Changing a minibinder against a Parcubacteria protein

The starting design is a 71-residue minibinder modelled along an exposed strand of its target, a phosphatidylglycerol lysyltransferase C-terminal domain-containing protein from the Parcubacteria group. All structures and binding effects here are computed predictions, not laboratory measurements.

Target: MVDMISWNPDLPGRHFKELRNALSKFNREHQVKVIPTSELDKKDLHDVVDRWFVSRDKDGIVVLPGRYHNMINNNFGGTESSRVMLVDDKSVGFNAGWETPNNSSEWSASIGIHDYSVHDLGVALMYEDLVWIKNAGYKTCDLEGSDPQALRFKTQFFNEFKTYKTYTFYVK

Starting binder: PQLVLDVAPYDENGDIVALPPRFVLDVEATEETLMDVLRAAAREVVRRAKAADPPGFEGFDSFIVDITVRR

In silico complex, binder last:
Amino acid sequence: MVDMISWNPDLPGRHFKELRNALSKFNREHQVKVIPTSELDKKDLHDVVDRWFVSRDKDGIVVLPGRYHNMINNNFGGTESSRVMLVDDKSVGFNAGWETPNNSSEWSASIGIHDYSVHDLGVALMYEDLVWIKNAGYKTCDLEGSDPQALRFKTQFFNEFKTYKTYTFYVK
Amino acid sequence: PQLVLDVAPYDENGDIVALPPRFVLDVEATEETLMDVLRAAAREVVRRAKAADPPGFEGFDSFIVDITVRR
């Protein structure tokens, strides 16, 4: 959980210097465009999922692409926003989420996948999502469940964050 | 505490096959009753999710419920 009111998109100070440098280099080296997923052919969105899967599989990381293919086929139904990033005219990743139920001031950043073969794309895509969330006027953001490495990656954008325990139940 | 619950159908391979609808519940719980309260909440939101019949839920008998406890 992070505070979006206090979050500064300029990433000020020494703590964020490396992050600012990575974002600046990425935007200098690439033509970056962000559009609603509805404006892109579903084939190109499915291709992002396939490239993500190939990269994760090559690294021996087990992932489940069917969820994201189903989401694309359902036109991102249930999301309040879904946005795809184009890097040099190629779709490379997308973000999606919704307002947290019973709290219209909180965003749930539920979906973020990308082509892991593109250097610093994870950073660029996470930054796009945070800027969008802030500009949309949300006061808080739930970054969702994370393993320790993913938690470290997500929290590099913040000075402060709050963590909670998550429990998983199988219901038949 | 406040519970944030994500409900998703899953198949025989353990794949999550749909975007999980999210629920928020306010519950009373102690450290001793927490797991029983969470299990009951999981069963309740599965009932609510199935009644709402969101995209991709048709034909599933098995669900994953992820519960975040905000204190």

The binder's third strand pairs with target Lys165 through Val171, and its first helix covers target Tyr167, Phe169 and Val171. Its second strand and the preceding loop reach target Pro101, Trp98 and Met71. Below, residues are the binder's unless marked as the target's. Each variant modifies, and is compared with, the running best, initially this design.

Q: Third-strand Ile67 pairs with target Tyr167 and rests against target Phe169. Would p.Ile67Arg be a step backward?

A: Yes, predicted binding worsens greatly, and no reliable placement emerges. A long, charged side chain probably suits this hydrophobic patch poorly.

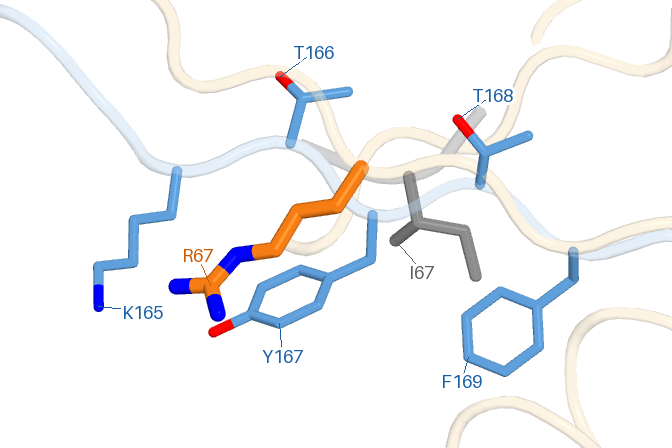
p.Ile67Arg overlaid on the earlier pose near target Tyr167 and Phe169, with the old side chain gray, the new orange and target residues blue. Throughout, dashed lines are the polar contacts of just the one model drawn; the text follows the consensus of the predictions, so the two can differ.

Q: Loop residue Val17 grazes target Asn70. With p.Val17Thr, would the complex be more or less stable?

A: About equally stable in the prediction, so valine stays. Threonine hydrogen-bonds to target Asn70, but through backbone, which needs no particular side chain.

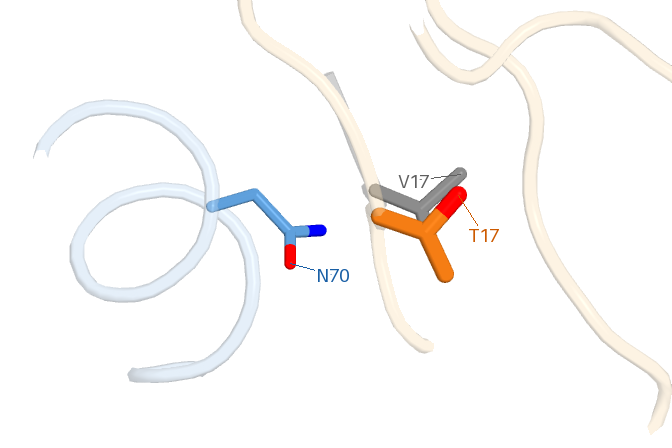
p.Val17Thr beside target Asn70.

Q: Third-strand Phe63 pairs backbones with target Val171. Quick check on p.Phe63Tyr: gain, loss or wash?

A: A predicted gain, and the new running best. The pairing persists and Arg22 settles against target Glu144, but no contact explains the added hydroxyl's benefit.

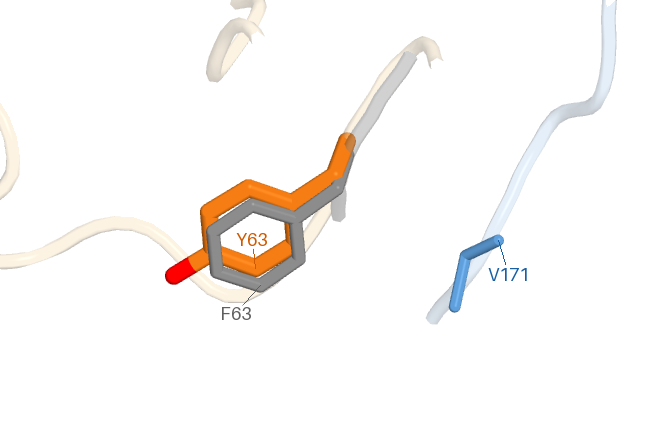
p.Phe63Tyr beside target Val171.

Q: Val24 meets target Pro101, Arg43 and Tyr63 meet target Val171, and third-strand Arg70 salt-bridges target Glu106 and Asp142. After p.Val24Ile, p.Arg43Glu, p.Tyr63Phe and p.Arg70Tyr, does the binder attach better?

A: No, it is predicted to attach far less well. Ile24 shifts to target Asn102, Tyr70 makes neither bridge, and Arg22 loses target Asp142. Lost charge pairing is a plausible contributor, alongside undoing Tyr63.

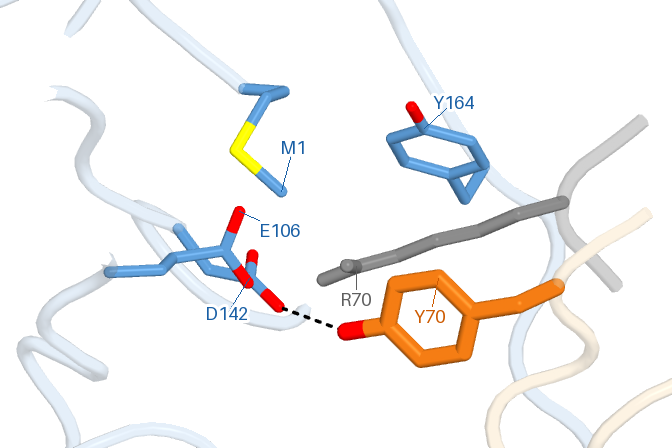
p.Arg70Tyr near target Glu106, Asp142 and Tyr164.

Q: Asp15 touches target Leu64, Val17 and Tyr63 make backbone bonds, and second-strand Arg22 bridges target Asp142 and Glu144. Would p.Asp15Trp, p.Val17Gln, p.Arg22Ile and p.Tyr63Leu be a step backward?

A: Yes, a large predicted one. Trp15 finds target Arg67 and Leu63 stays paired, but Gln17 and Ile22 lack lasting contacts. Removing the charge facing those acids may contribute.

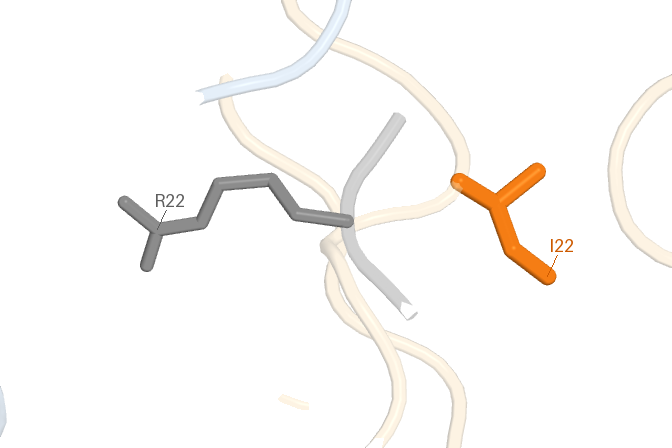
p.Arg22Ile, with the old binder overlaid on the new pose and no target residue close enough to draw.

Q: Leu19 touches target Met71 and Ile111, Ile67 touches target Phe169, and Arg22 and Arg70 bridge target acids. Would p.Leu19Val, p.Arg22Trp, p.Ile67Phe and p.Arg70Gly make the complex more or less stable?

A: Much less stable, as modelled. Trp22 lies against target Trp98 and Phe67 stays paired, but Val19 loses its packing. Both arginines' bridges vanish, probably outweighing Arg71's new one to target Glu106.

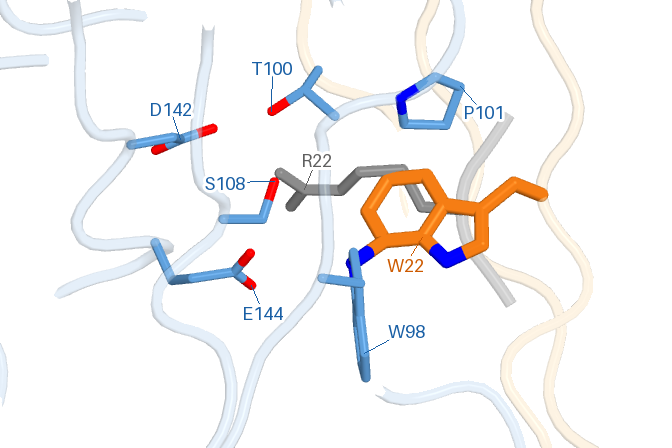
p.Arg22Trp near target Trp98, Pro101, Asp142 and Glu144.

Q: Loop residues Asp15, Val17 and Leu19 contact target Leu64, Asn70 and Met71 respectively, while helical Glu31 has no steady partner. Are p.Asp15Glu, p.Val17Thr, p.Leu19Ile and p.Glu31Asp a gain, loss or wash?

A: A predicted gain, and all four carry forward. Ile19 nestles among target Arg67, Tyr68, Met71 and Trp98. Its different branching may fit better, though no change can be credited alone.

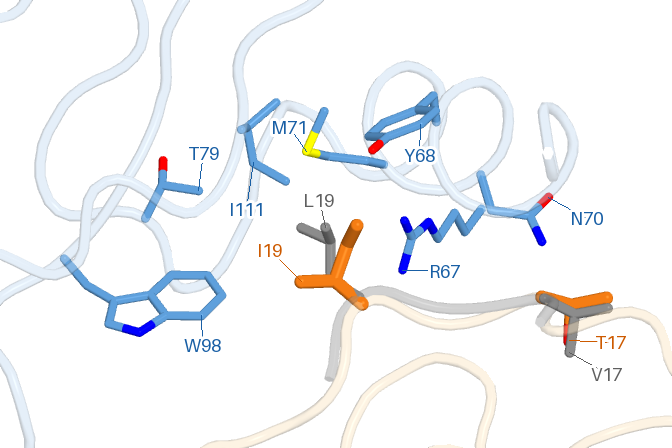
p.Leu19Ile and p.Val17Thr near target Arg67, Tyr68, Asn70, Met71 and Trp98.

Q: Ala18 grazes target Arg67, while helical Leu34, Arg39 and Val46 face target Tyr167, Phe169 and Val171. After p.Ala18Gln, p.Leu34Asn, p.Arg39Glu and p.Val46Ala, does the binder attach better?

A: No, predicted attachment is far weaker. Glu39 and Ala46 keep their partners, but Asn34 disengages and the loop's contacts rearrange. Thinner hydrophobic cover over the target strand may contribute.

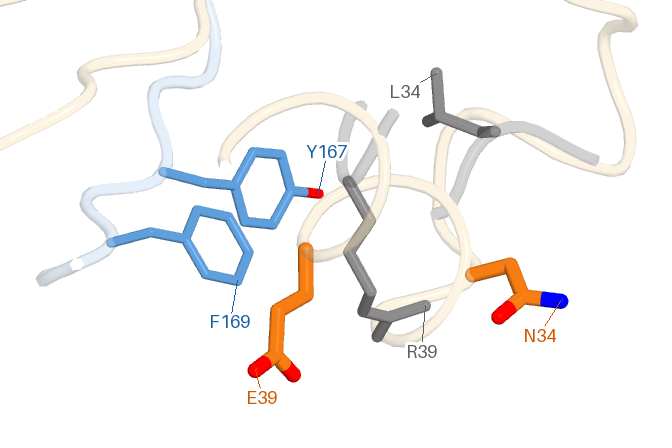
p.Arg39Glu and p.Leu34Asn near target Tyr167 and Phe169.

Q: Loop residue Phe60 has no lasting target contact. Would p.Phe60Val be a step backward?

A: No, a predicted step forward, giving a new running best. Val60 also lacks a partner, yet Glu15 and Ile16 gain hydrogen bonds to the backbone of target Gly66 and Arg67. The effect seems indirect.

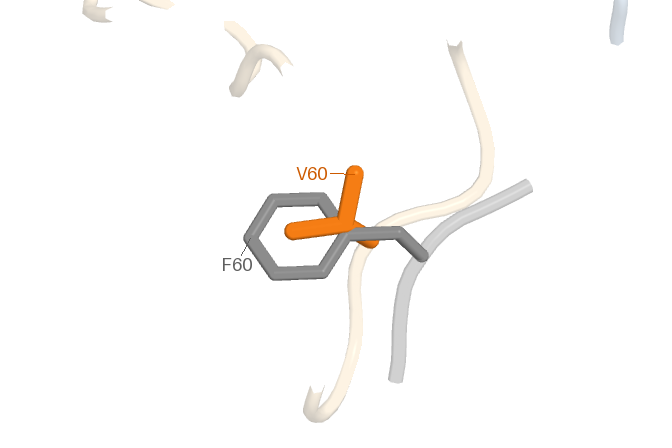
p.Phe60Val, with no target residue close enough to draw.

Q: Thr17 makes a backbone hydrogen bond to target Asn70. With p.Thr17Asn, would the complex be more or less stable?

A: Far less stable, by prediction. Asn17 adds contacts with target Gly66 and Arg67, but Glu15 loses target Gly66 and Ile16 loses target Leu64. Asparagine apparently gains at its neighbours' expense.

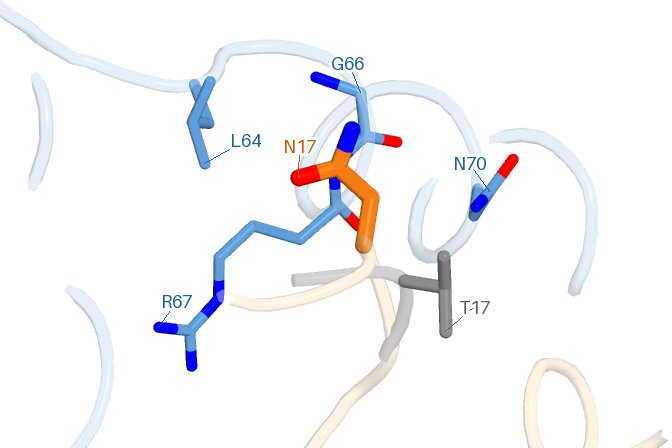
p.Thr17Asn near target Leu64, Gly66, Arg67 and Asn70.

Q: Glu15 and Ala18 meet target Gly66 and Arg67, Ile19 sits against target Met71 and Trp98, and Ile64 touches target Tyr170. Gain, loss or wash for p.Glu15Asp, p.Ala18Asp, p.Ile19Gly and p.Ile64Val?

A: A large predicted loss. Val64 keeps its partner, but the changed loop residues only skim the target. Glycine leaves the hydrophobic patch uncovered, likely part of the cost.

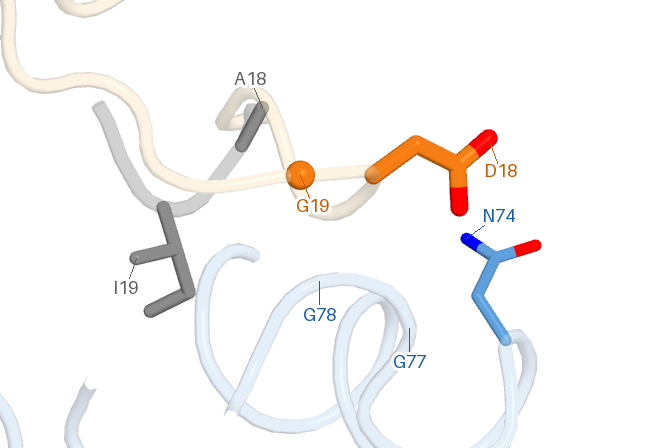
p.Ile19Gly and p.Ala18Asp near target Asn74, Gly77 and Gly78, with the old binder overlaid on the new pose.

Q: Ile19 covers that patch, Arg22 bridges target acids, Val24 touches target Pro101, and Ser62 grazes target Lys172. After p.Ile19Phe, p.Arg22Asn, p.Val24Met and p.Ser62Glu, is attachment better?

A: No, it is computed to be far worse. Phe19 keeps the same partners, while neutral Asn22 hydrogen-bonds to target Trp98. The missing salt bridges are again suspects.

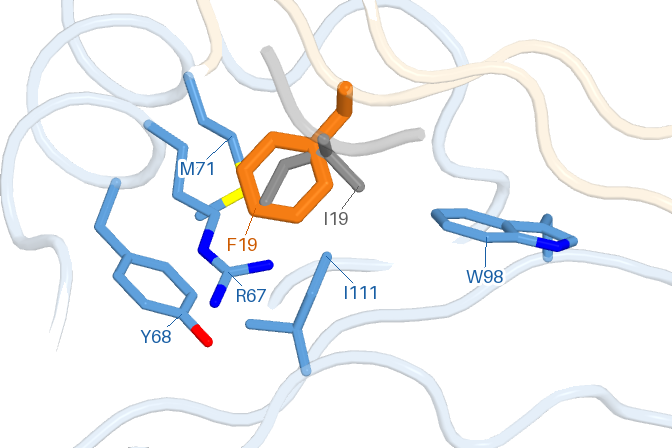
p.Ile19Phe among target Arg67, Tyr68, Met71, Trp98 and Ile111.

Q: Glu15 and Thr17 bond to target Gly66 and Asn70, Arg70 bridges target acids, and Arg71 brushes target Tyr164. Would p.Glu15Asp, p.Thr17His, p.Arg70Leu and p.Arg71Gln be a step backward?

A: Yes, predicted binding falls sharply. Asp15 bridges target Arg67 and His17 reaches target Trp98, while Leu70 retains only target Tyr164. Both the shifted loop and the lost charge could matter.

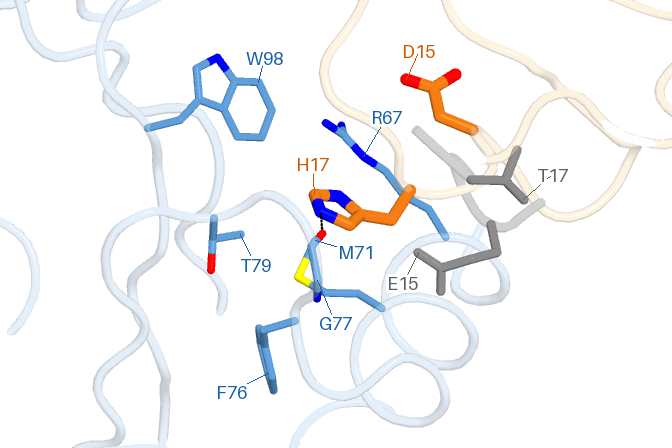
p.Thr17His and p.Glu15Asp near target Arg67, Met71 and Trp98, with the old binder overlaid on the new pose.

Q: Helical Arg39 leans on target Phe169. With p.Arg39Glu alone, would the complex be more or less stable?

A: About equally stable, as modelled, and arginine stays. Glutamate leans on the same ring, suggesting that charge matters little here and that its companion changes drove the earlier loss.

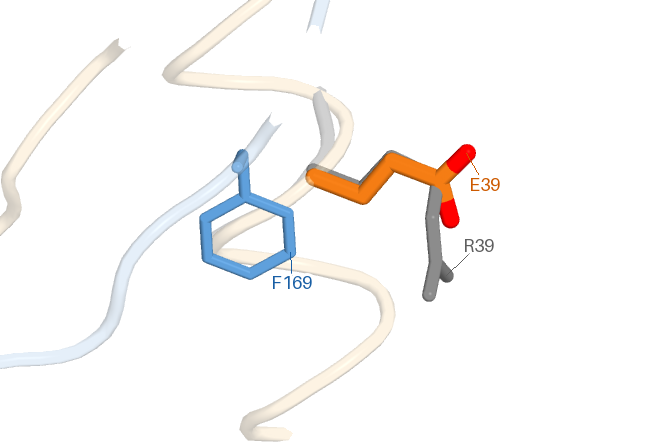
p.Arg39Glu beside target Phe169.

Q: Loop residue Ala18 only brushes target Arg67. Is p.Ala18Gly a gain, loss or wash?

A: A predicted loss. That light contact remains, but packing loosens between Glu15 and target Gly66, and between Arg22 and target Ser108. Glycine may make the loop too flexible.

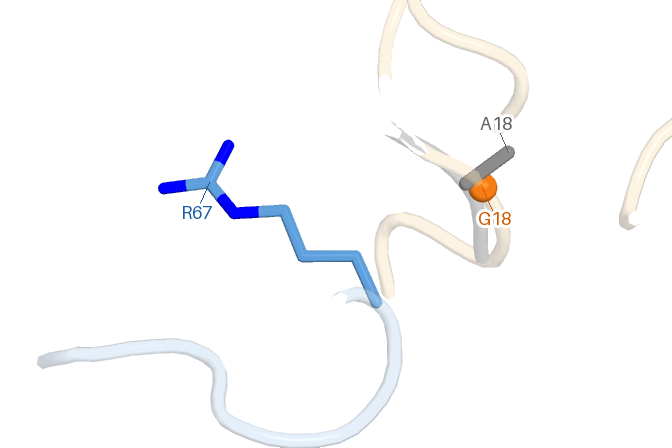
p.Ala18Gly beside target Arg67.

Q: Arg22 hydrogen-bonds to target Ser108 and bridges target Asp142 and Glu144. After p.Arg22Lys, does the binder attach better?

A: No, about as before in the prediction, so arginine remains. Lysine keeps the bridge to target Glu144 and lies against target Pro101 and Ser108. A long, positive side chain seems sufficient.

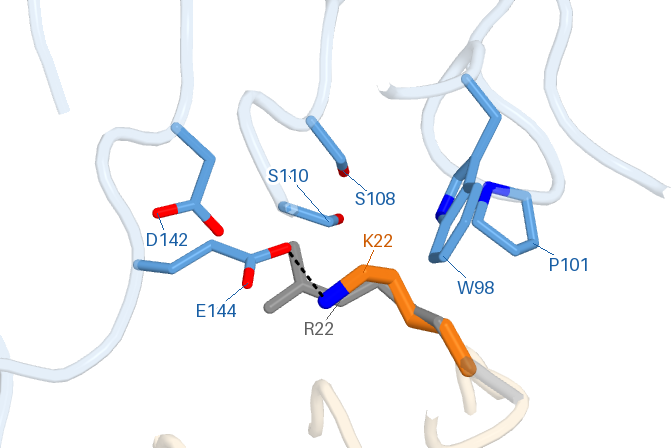
p.Arg22Lys near target Pro101, Ser108, Asp142 and Glu144.

Q: Third-strand Thr68 touches target Tyr164 and hydrogen-bonds to target Thr166. Would p.Thr68Leu be a step backward?

A: Yes, predicted binding is much worse. Leucine still touches the tyrosine but loses the hydrogen bond. Threonine's hydroxyl and its preference for strands probably both help.

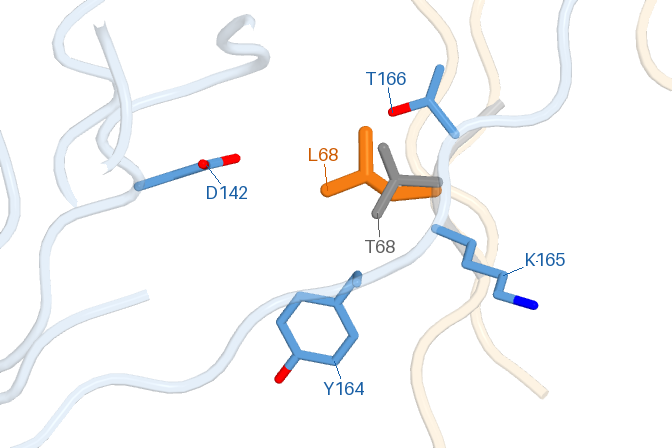
p.Thr68Leu near target Tyr164 and Thr166.

Q: Ala18 brushes target Arg67, Phe23 has no steady partner, Pro55 touches target Asn74, and Val69 meets target Lys165 and Tyr167. Would p.Ala18Val, p.Phe23Gln, p.Pro55Asp and p.Val69Ile leave the complex more or less stable?

A: Far less stable, as computed. Ile69 keeps its contacts, but Val18 and Asp55 disengage, Tyr10 loses target Tyr170, and Glu15 loses target Gly66. Replacing phenylalanine and proline may disturb the binder's own fold.

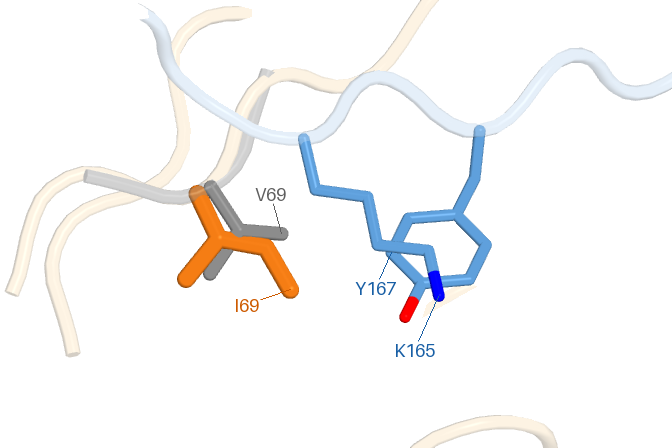
p.Val69Ile near target Lys165 and Tyr167.

The overall best carries p.Asp15Glu, p.Val17Thr, p.Leu19Ile, p.Glu31Asp, p.Phe60Val and p.Phe63Tyr, and is predicted to bind far better than the start, with a confidently modelled interface.

Final binder: PQLVLDVAPYDENGEITAIPPRFVLDVEATDETLMDVLRAAAREVVRRAKAADPPGFEGVDSYIVDITVRR

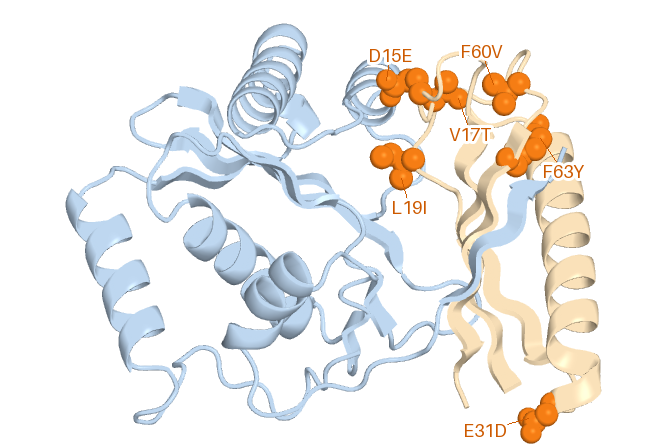
The final complex, with the target pale blue, the binder pale orange and side chains differing from the start as orange spheres.

The predictions favor a strand paired with target Lys165 through Val171, carrying tyrosine at binder position 63, hydrophobic isoleucine at 67 and hydrogen-bonding threonine at 68, beside a helix offering hydrophobic cover to target Tyr167 and Phe169. They favor positive side chains facing the target's acids: arginine or lysine at 22 and arginine at 70, although these charges were removed only alongside other changes.

In the loops, they favor a substantial hydrophobic residue such as Ile19 against target Met71 and Trp98, accompanied by Glu15, Thr17 and Ala18, with valine over phenylalanine at 60. They disfavor arginine at 67, leucine at 68, asparagine at 17 and glycine at 18, and suggest caution whenever a new contact displaces those of its neighbours.